A tryptophan sits in the middle of the helical face that this binder covers, surrounded by leucines, valines and glycines, with acidic residues along the edges. The target is an ESAT-6-like protein from Mycobacteriaceae, and the binder is an 80-residue minibinder that lays two helices against it. Every structure and outcome here comes from computer prediction, and nothing is measured in an assay.

Target sequence: MAELQVEPSELVAVSHELATVADGLRTGIASLDNDVSGLIGTGWTGTAASAYAGVWKEWHEGAAQVAAGLTRMSALLNDAAAHYTNTDSAGAGHISGSGL

Starting binder: DEIIEKVRKLKELAREQKELQDELESKVKKQKDEEGSDDSDNDDDKEFFERMLRSSEKNKPRFSRVAKILDRVEKILERD

Modelled complex:
Amino acid sequence: MAELQVEPSELVAVSHELATVADGLRTGIASLDNDVSGLIGTGWTGTAASAYAGVWKEWHEGAAQVAAGLTRMSALLNDAAAHYTNTDSAGAGHISGSGL
Amino acid sequence: DEIIEKVRKLKELAREQKELQDELESKVKKQKDEEGSDDSDNDDDKEFFERMLRSSEKNKPRFSRVAKILDRVEKILERD
């Protein structure tokens, strides 16, 4: 009882942080995508531009995967927190409900 | 188990993205330095370089925060 190593409120907190970071990351990815596309569109060419474009493609795909993974992780942790709250009295005794 | 494995993979991806972002910033700064000696034809490129660097600076803290949050998640799950 007292030694539960996973607290639902802690899971909810990190879940919310993950969702917030994922949203910010998606916004930043879109902004960088616009900037990078503009730079390449202005005629930056040659071996240096090709190497940059290759690294950029890897970054863009990986960053999108990170953002999607963070969103999925947020949902998984929120679901886990709900299970702990539903299956034991930690939420009832610990949180005091209703802001008492 | 399954969630912890996903956390570790995300941490690795975020680290890789930060490394790639550092590489991209280096390439942009190198290109910007070279264009600083050029004609007016480079004004559009200079504007884009500056915007890219500004956007990159806003994204760097996000990856660092991702790593910190994922470290916390990993510790929480390992305690179970």
């Amino acid at each position: 009882m007292a030694e539960l190593q996973v607290e639902p409120s802690e899971l909810v907190a990190v879940s919310h942080e993950l969702a917030t970071v994922a949203d910010g990351l998606r916004t930043g990815i879109a902004s960088l995508d616009n900037d990078v596309s503009g730079l390449i569109g202005t005629g930056w060419t040659g071996t240096a531009a090709s190497a940059y474009a290759g690294v950029w493609k890897e970054w863009h795909e990986g960053a999108a995967q990170v953002a999607a993974g963070l969103t999925r992780m947020s949902a998984l942790l929120n679901d886990a927190a709900a299970h702990y709250t539903n299956t034991d009295s930690a939420g009832a005794g610990h949180i005091s409900g209703s802001g008492l | 188990d399954e969630i912890i494995e996903k956390v570790r993979k995300l941490k690795e991806l975020a680290r890789e993205q930060k490394e790639l972002q550092d590489e991209l910033e280096s390439k942009v700064k190198k290109q910007k330095d070279e264009e600083g000696s050029d004609d007016s034809d480079n004004d559009d490129d200079k504007e884009f370089f500056e915007r890219m660097l500004r956007s990159s600076e806003k994204n760097k803290p996000r990856f660092s925060r991702v790593a910190k949050i994922l470290d916390r998640v990993e510790k929480i799950l390992e305690r179970d």

Each trial changes the binder and is compared with the working design, the best one so far.

## Trial 1: V7L and E23G

The thing to know about V7L with E23G is that the pair is predicted to weaken the interaction with the target. In the binder's first helix, Val7 rests against target Met73 and Glu23 against target Val55. The variant cannot be placed reliably, so no new contacts explain the result. Neither change is kept.

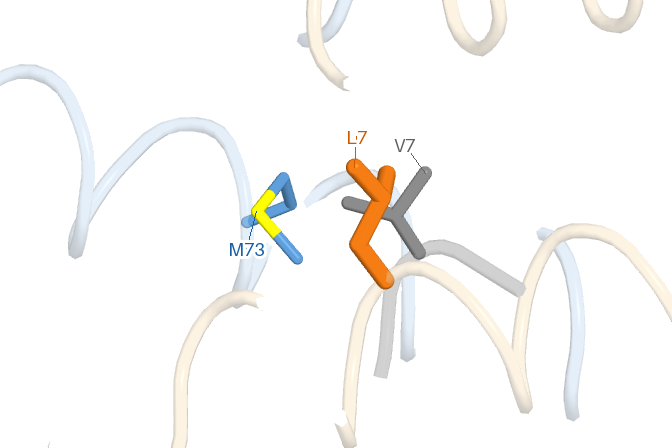
V7L beside target Met73, with the old side chain gray, the new one orange and the target blue. Only one of the repeated predictions is pictured each time, with dashes for its possible hydrogen bonds; only those that persist from model to model count as bonds in the text.

## Trial 2: S56Y and N59M

Modelling S56Y with N59M suggests better binding. In the binder's second helix, Ser56 only grazes target Leu32, whereas tyrosine lies against it and hydrogen-bonds to target Tyr52. Binder Met59 gives up asparagine's hydrogen bond to the target Gly28 backbone but reaches target Leu25 and Trp59. Larger side chains probably cover this nonpolar stretch better. This becomes the working design.

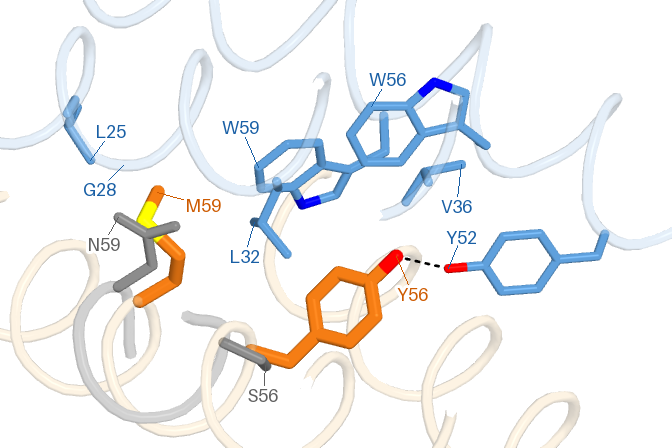
S56Y and N59M with target Leu25, Gly28, Leu32, Tyr52 and Trp59.

## Trial 3: R72Q and D80L

Under R72Q and D80L, the predicted interface is neither stronger nor weaker. Binder Gln72 loses arginine's salt bridge to target Glu17, while Leu80, at the binder's tip, gains contact with target Val6 and Tyr84. Loss and gain may cancel. The working design stands.

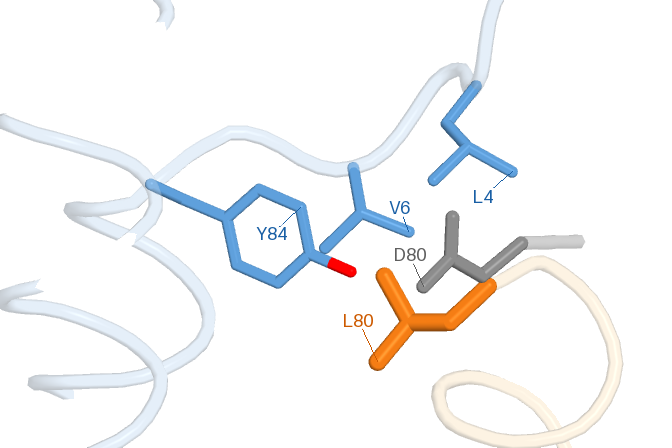
D80L with target Leu4, Val6 and Tyr84.

## Trial 4: E23M and I76V

For the variant with E23M and I76V, the expectation is worse binding. Binder Met23 meets target Val55 just as glutamate does. Binder Ile76 brushes target Val6, Glu10, Leu11 and Val14, and the shorter valine settles against Glu10. These contacts do not explain the decline, and both changes are dropped.

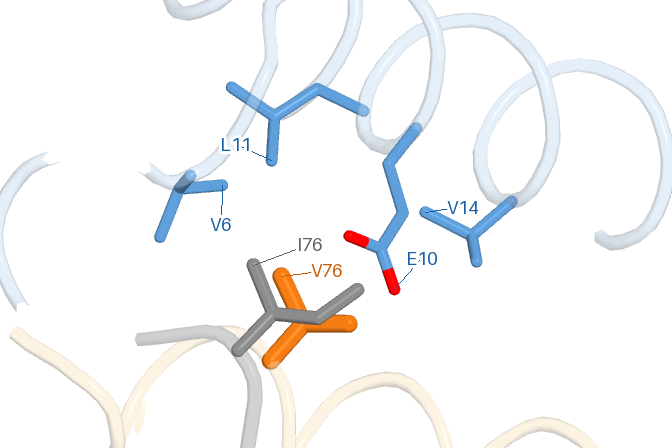
I76V with target Val6, Glu10, Leu11 and Val14.

## Trial 5: L13Q, L20Q and S55G

The binder receives L13Q, L20Q and S55G, and the predicted outcome is an improvement. Binder Gln20 keeps leucine's contacts with target Glu58 and Trp59, adds Val55 and hydrogen-bonds to Glu58. An amide plausibly suits this partly charged edge, though its share of the gain is unknown. Binder Gln13 withdraws from target Gln65 and Val66, and binder Gly55 from target Leu32. All three carry forward.

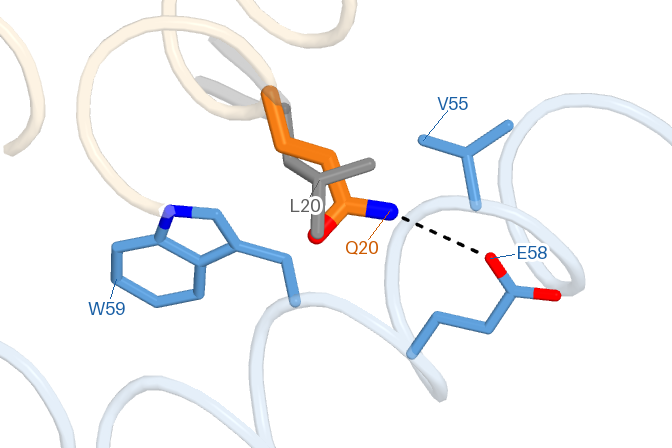
L20Q with target Val55, Glu58 and Trp59.

## Trial 6: V66W and L77V

V66W with L77V is predicted to weaken the interaction greatly. Binder Val66 sits against target Val21 and Leu70, while binder Leu77 only skims target Leu11. No dependable complex emerges for the variant. Tryptophan may be too bulky for valine's space, but the changes are not tested separately. Both are discarded.

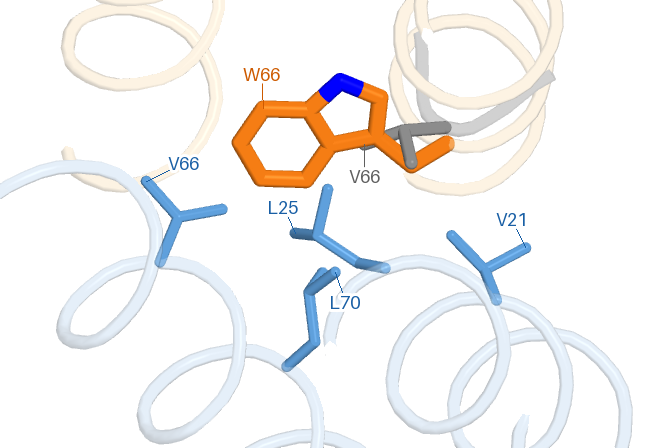
V66W with target Val21, Leu25, Val66 and Leu70.

## Trial 7: F48I and D80Q

Modelling F48I with D80Q points to better binding. Binder Ile48 retains phenylalanine's contact with target Leu39 and adds Asp35. Binder Gln80 meets target Val6 and hydrogen-bonds to Tyr84, a bond leucine could not offer in trial 3. Elsewhere, binder Gln31 regains a hydrogen bond to target Trp44, and binder Arg65 a salt bridge to target Glu17. Both changes join the working design.

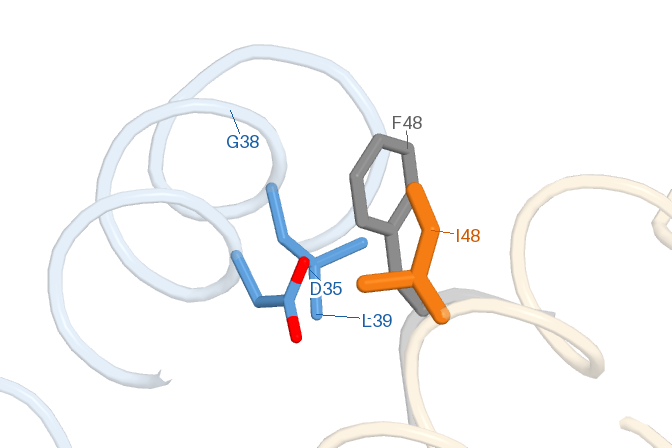
F48I with target Asp35, Gly38 and Leu39.

## Trial 8: Q31N and Y56I

Under Q31N and Y56I, the modelled interface becomes much weaker. Binder Asn31 still touches target Trp44 but, being shorter than glutamine, apparently cannot hydrogen-bond to it. Binder Ile56 keeps target Leu32 while losing tyrosine's contact with target Trp56 and its hydrogen bond to Tyr52. Either loss could matter, and neither change is kept.

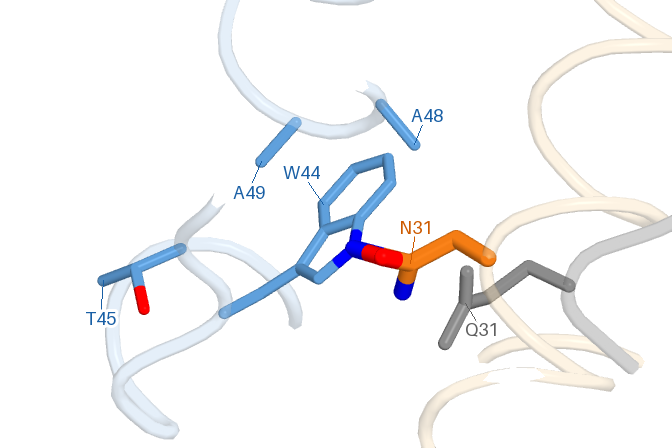
Q31N with target Trp44, Thr45, Ala48 and Ala49.

## Trial 9: Q17N and L70M

The variant with Q17N and L70M is expected to bind about the same. Binder Asn17 preserves glutamine's backbone hydrogen bonding with target Trp59, which may explain the tolerance. At binder position 70, methionine turns a firm contact with target Leu70 into light ones with Leu18, Leu70 and Met73. The working design stays as it is.

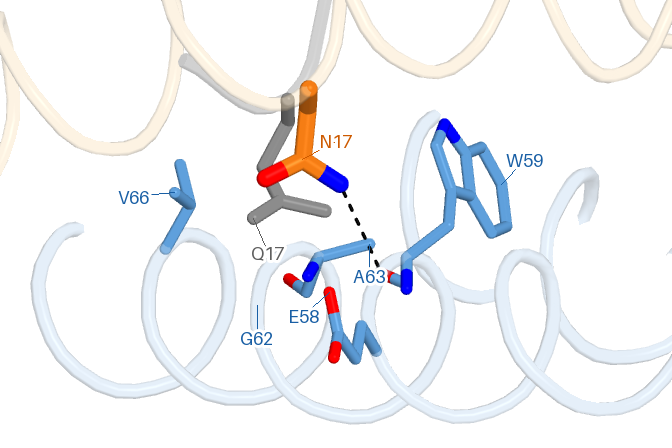
Q17N with target Trp59, Gly62 and Ala63.

## Trial 10: V66A and R79A

The changes are V66A and R79A, and the computed outcome for binding is an improvement. Binder Ala66 still reaches target Val21 and Leu70, and position 79 loses only a glancing contact with target Gln5. Binder Tyr56 now meets target Trp59. Together with trial 6, this suggests that a small residue at binder position 66 lets the helix seat better. Both changes are adopted.

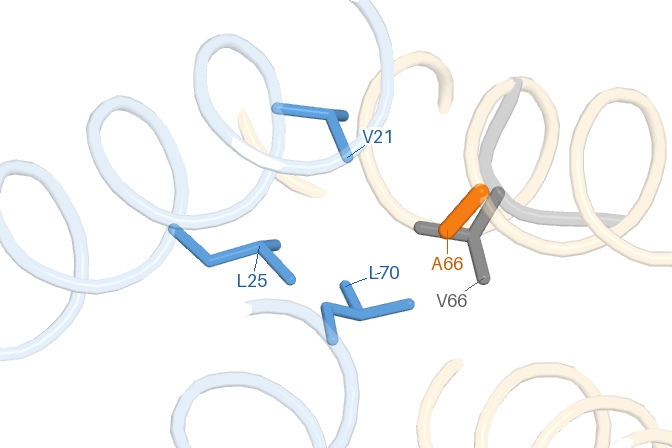
V66A with target Val21, Leu25 and Leu70.

## Trial 11: M52H and R62I

M52H with R62I is predicted to weaken the interaction. Binder Met52 lies against target Asp35, Leu39 and Tyr52, and histidine adds hydrogen bonds to Asp35 and Tyr52. Binder Ile62 stays against target Gly24 and Leu25 but lacks arginine's hydrogen bond to the Gly24 backbone. That loss, or the cost of burying a polar ring, may outweigh the new bonds. The pair is dropped.

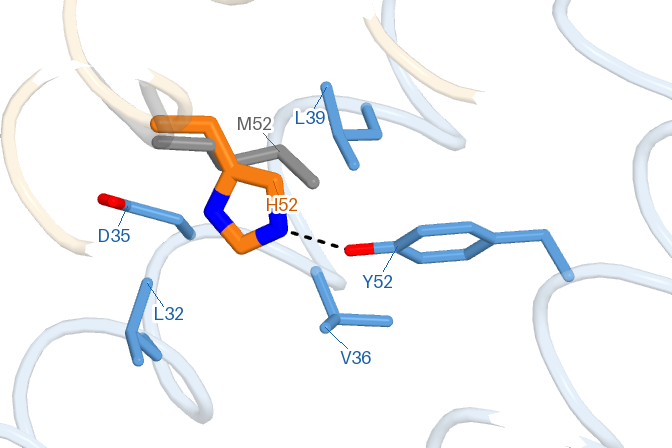
M52H with target Leu32, Asp35, Leu39 and Tyr52.

## Trial 12: Q21T and I69L

Modelling Q21T with I69L suggests better binding. Binder Gln21 simply leans on target Trp59, whereas threonine hydrogen-bonds to it. Binder Leu69 keeps isoleucine's contacts with target Glu17 and Leu18 and lets go of Val21. The new bond is a plausible source of the gain, although binder Gln17 loses some of its own bonding to Trp59. This becomes the working design.

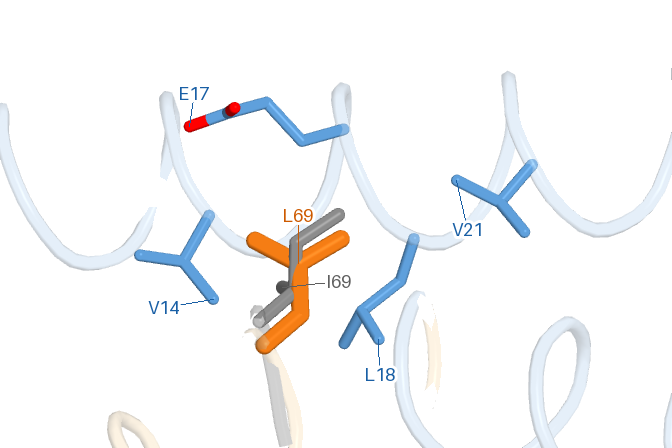
I69L with target Val14, Glu17, Leu18 and Val21.

## Trial 13: Q31V, D45K and R62L

Under Q31V, D45K and R62L, the predicted interface becomes weaker. Binder Val31 and Leu62 keep their neighbours but cannot hydrogen-bond to target Trp44 and the Gly24 backbone, respectively. Binder Lys45 stays by target Leu39 and trades Gly43 for Thr42. As in trials 8 and 11, the lost bonds are the likely cost. None is kept.

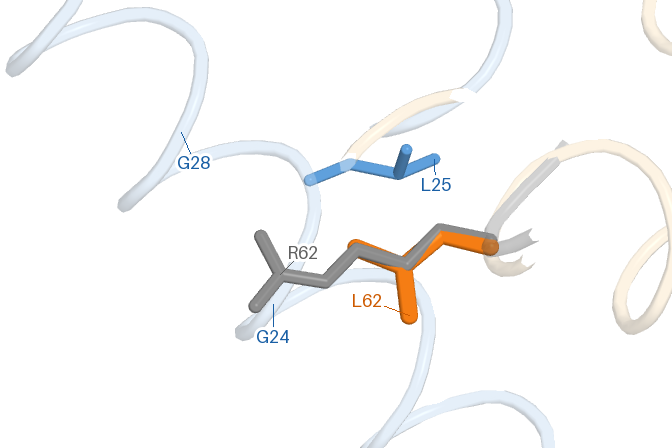
R62L with target Gly24, Leu25 and Gly28.

## Trial 14: A14G and R65H

The variant with A14G and R65H is expected to bind worse. Binder position 14 only brushes target Val66 either way, though glycine tends to destabilize helices. Binder His65 keeps arginine's contact with target Val21 but loses the salt bridge to Glu17, probably because it is shorter and mostly uncharged. Both are set aside.

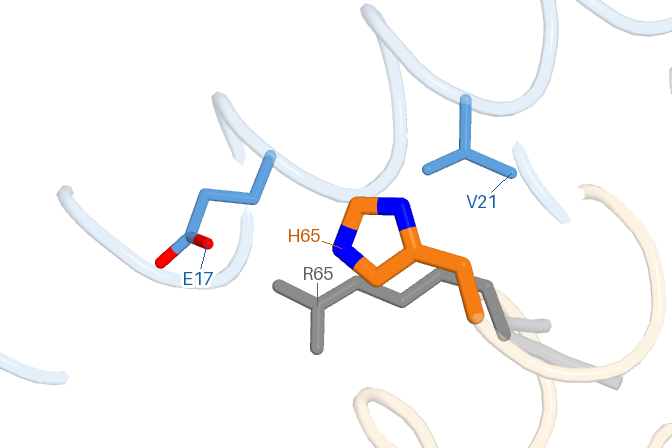
R65H with target Glu17 and Val21.

## Trial 15: E19A and V28T

The binder receives E19A and V28T, and the predicted outcome is essentially no change. Binder position 19 has no lasting target contact before or after. Binder Thr28 keeps valine's contact with target Tyr52 and adds a hydrogen bond, perhaps offset by binder Gln20 and Glu23 slipping off target Val55. Neither change carries forward.

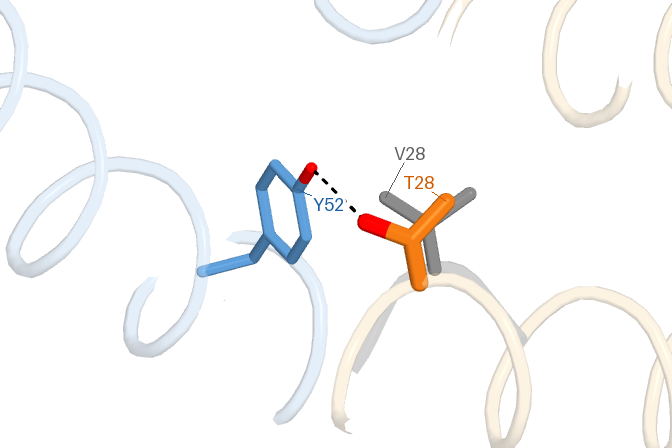
V28T beside target Tyr52.

## Trial 16: L24S and M52I

L24S with M52I is predicted to weaken the interaction. Binder Leu24 nestles among target Tyr52, Val55, Trp56 and Trp59, a cluster that serine scarcely reaches. Binder Ile52 gains target Val36 but loses methionine's contact with Tyr52. Leaving the aromatic cluster uncovered probably hurts, and both changes are dropped.

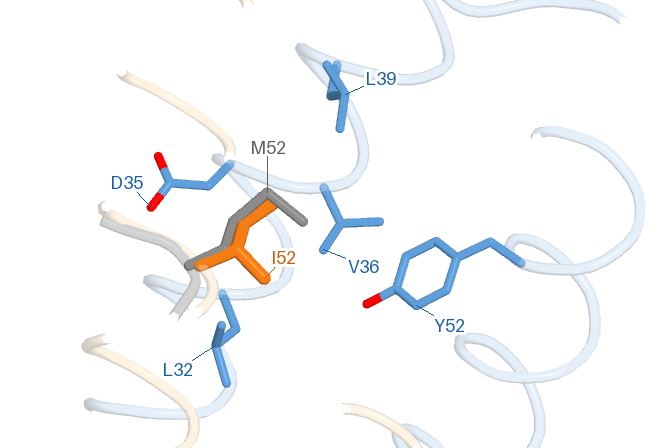
M52I with target Leu32, Asp35, Val36, Leu39 and Tyr52.

## Trial 17: I3L and V28T

Modelling I3L with V28T suggests roughly unchanged binding. Binder Ile3 has no stable contact, while leucine reaches target Met73 and Leu76. Binder Thr28 again hydrogen-bonds to target Tyr52, and the same contacts with target Val55 slip as in trial 15, possibly cancelling the gains. The working design stands.

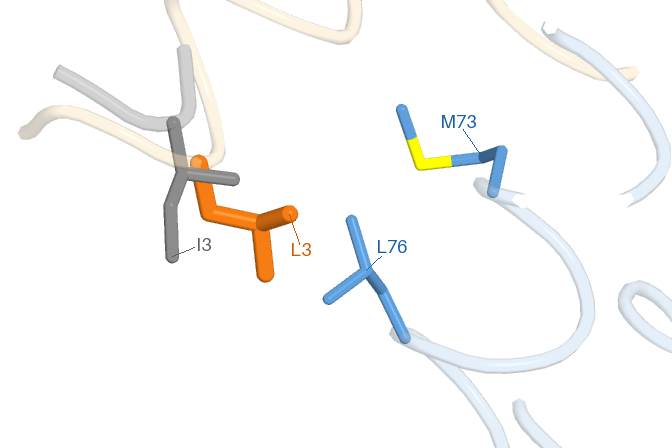
I3L with target Met73 and Leu76.

## What the target wants

The best design comes from trial 12 and carries L13Q, L20Q, Q21T, F48I, S55G, S56Y, N59M, V66A, I69L, R79A and D80Q. Its interface is modelled confidently, and it is predicted to bind far better than the start.

Final binder: DEIIEKVRKLKEQAREQKEQTDELESKVKKQKDEEGSDDSDNDDDKEIFERMLRGYEKMKPRFSRAAKLLDRVEKILEAQ

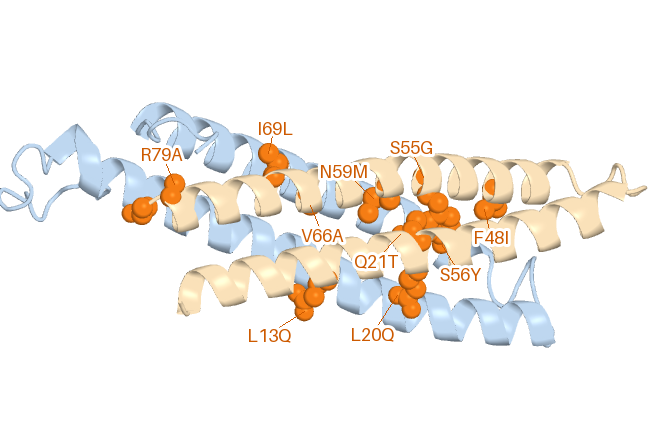
The final complex, with the target pale blue, the binder pale orange and side chains that differ from the start as orange spheres.

Changes always come in groups, so preferences at single positions are inferences. The predictions favor sizeable nonpolar or aromatic side chains at the centre: binder Leu24, Met52, Tyr56 and Met59, which together cover target Leu32, Tyr52, Trp56 and Trp59. Binder position 66, facing target Leu70, appears to need something small.

Around that core, they favor polar groups with the right reach. Binder Gln17 and Thr21 hydrogen-bond to target Trp59, binder Gln31 to target Trp44, binder Tyr56 to target Tyr52, and binder Arg62 to the target Gly24 backbone. Binder Arg65 pairs with target Glu17.

The predictions argue against bulk at binder position 66, shrinking binder Leu24 or Tyr56, and replacing binder Gln31, Arg62 or Arg65 with residues that lose their polar bonds. An added hydrogen bond does not ensure a predicted gain, as the variants with binder Thr28 and His52 show.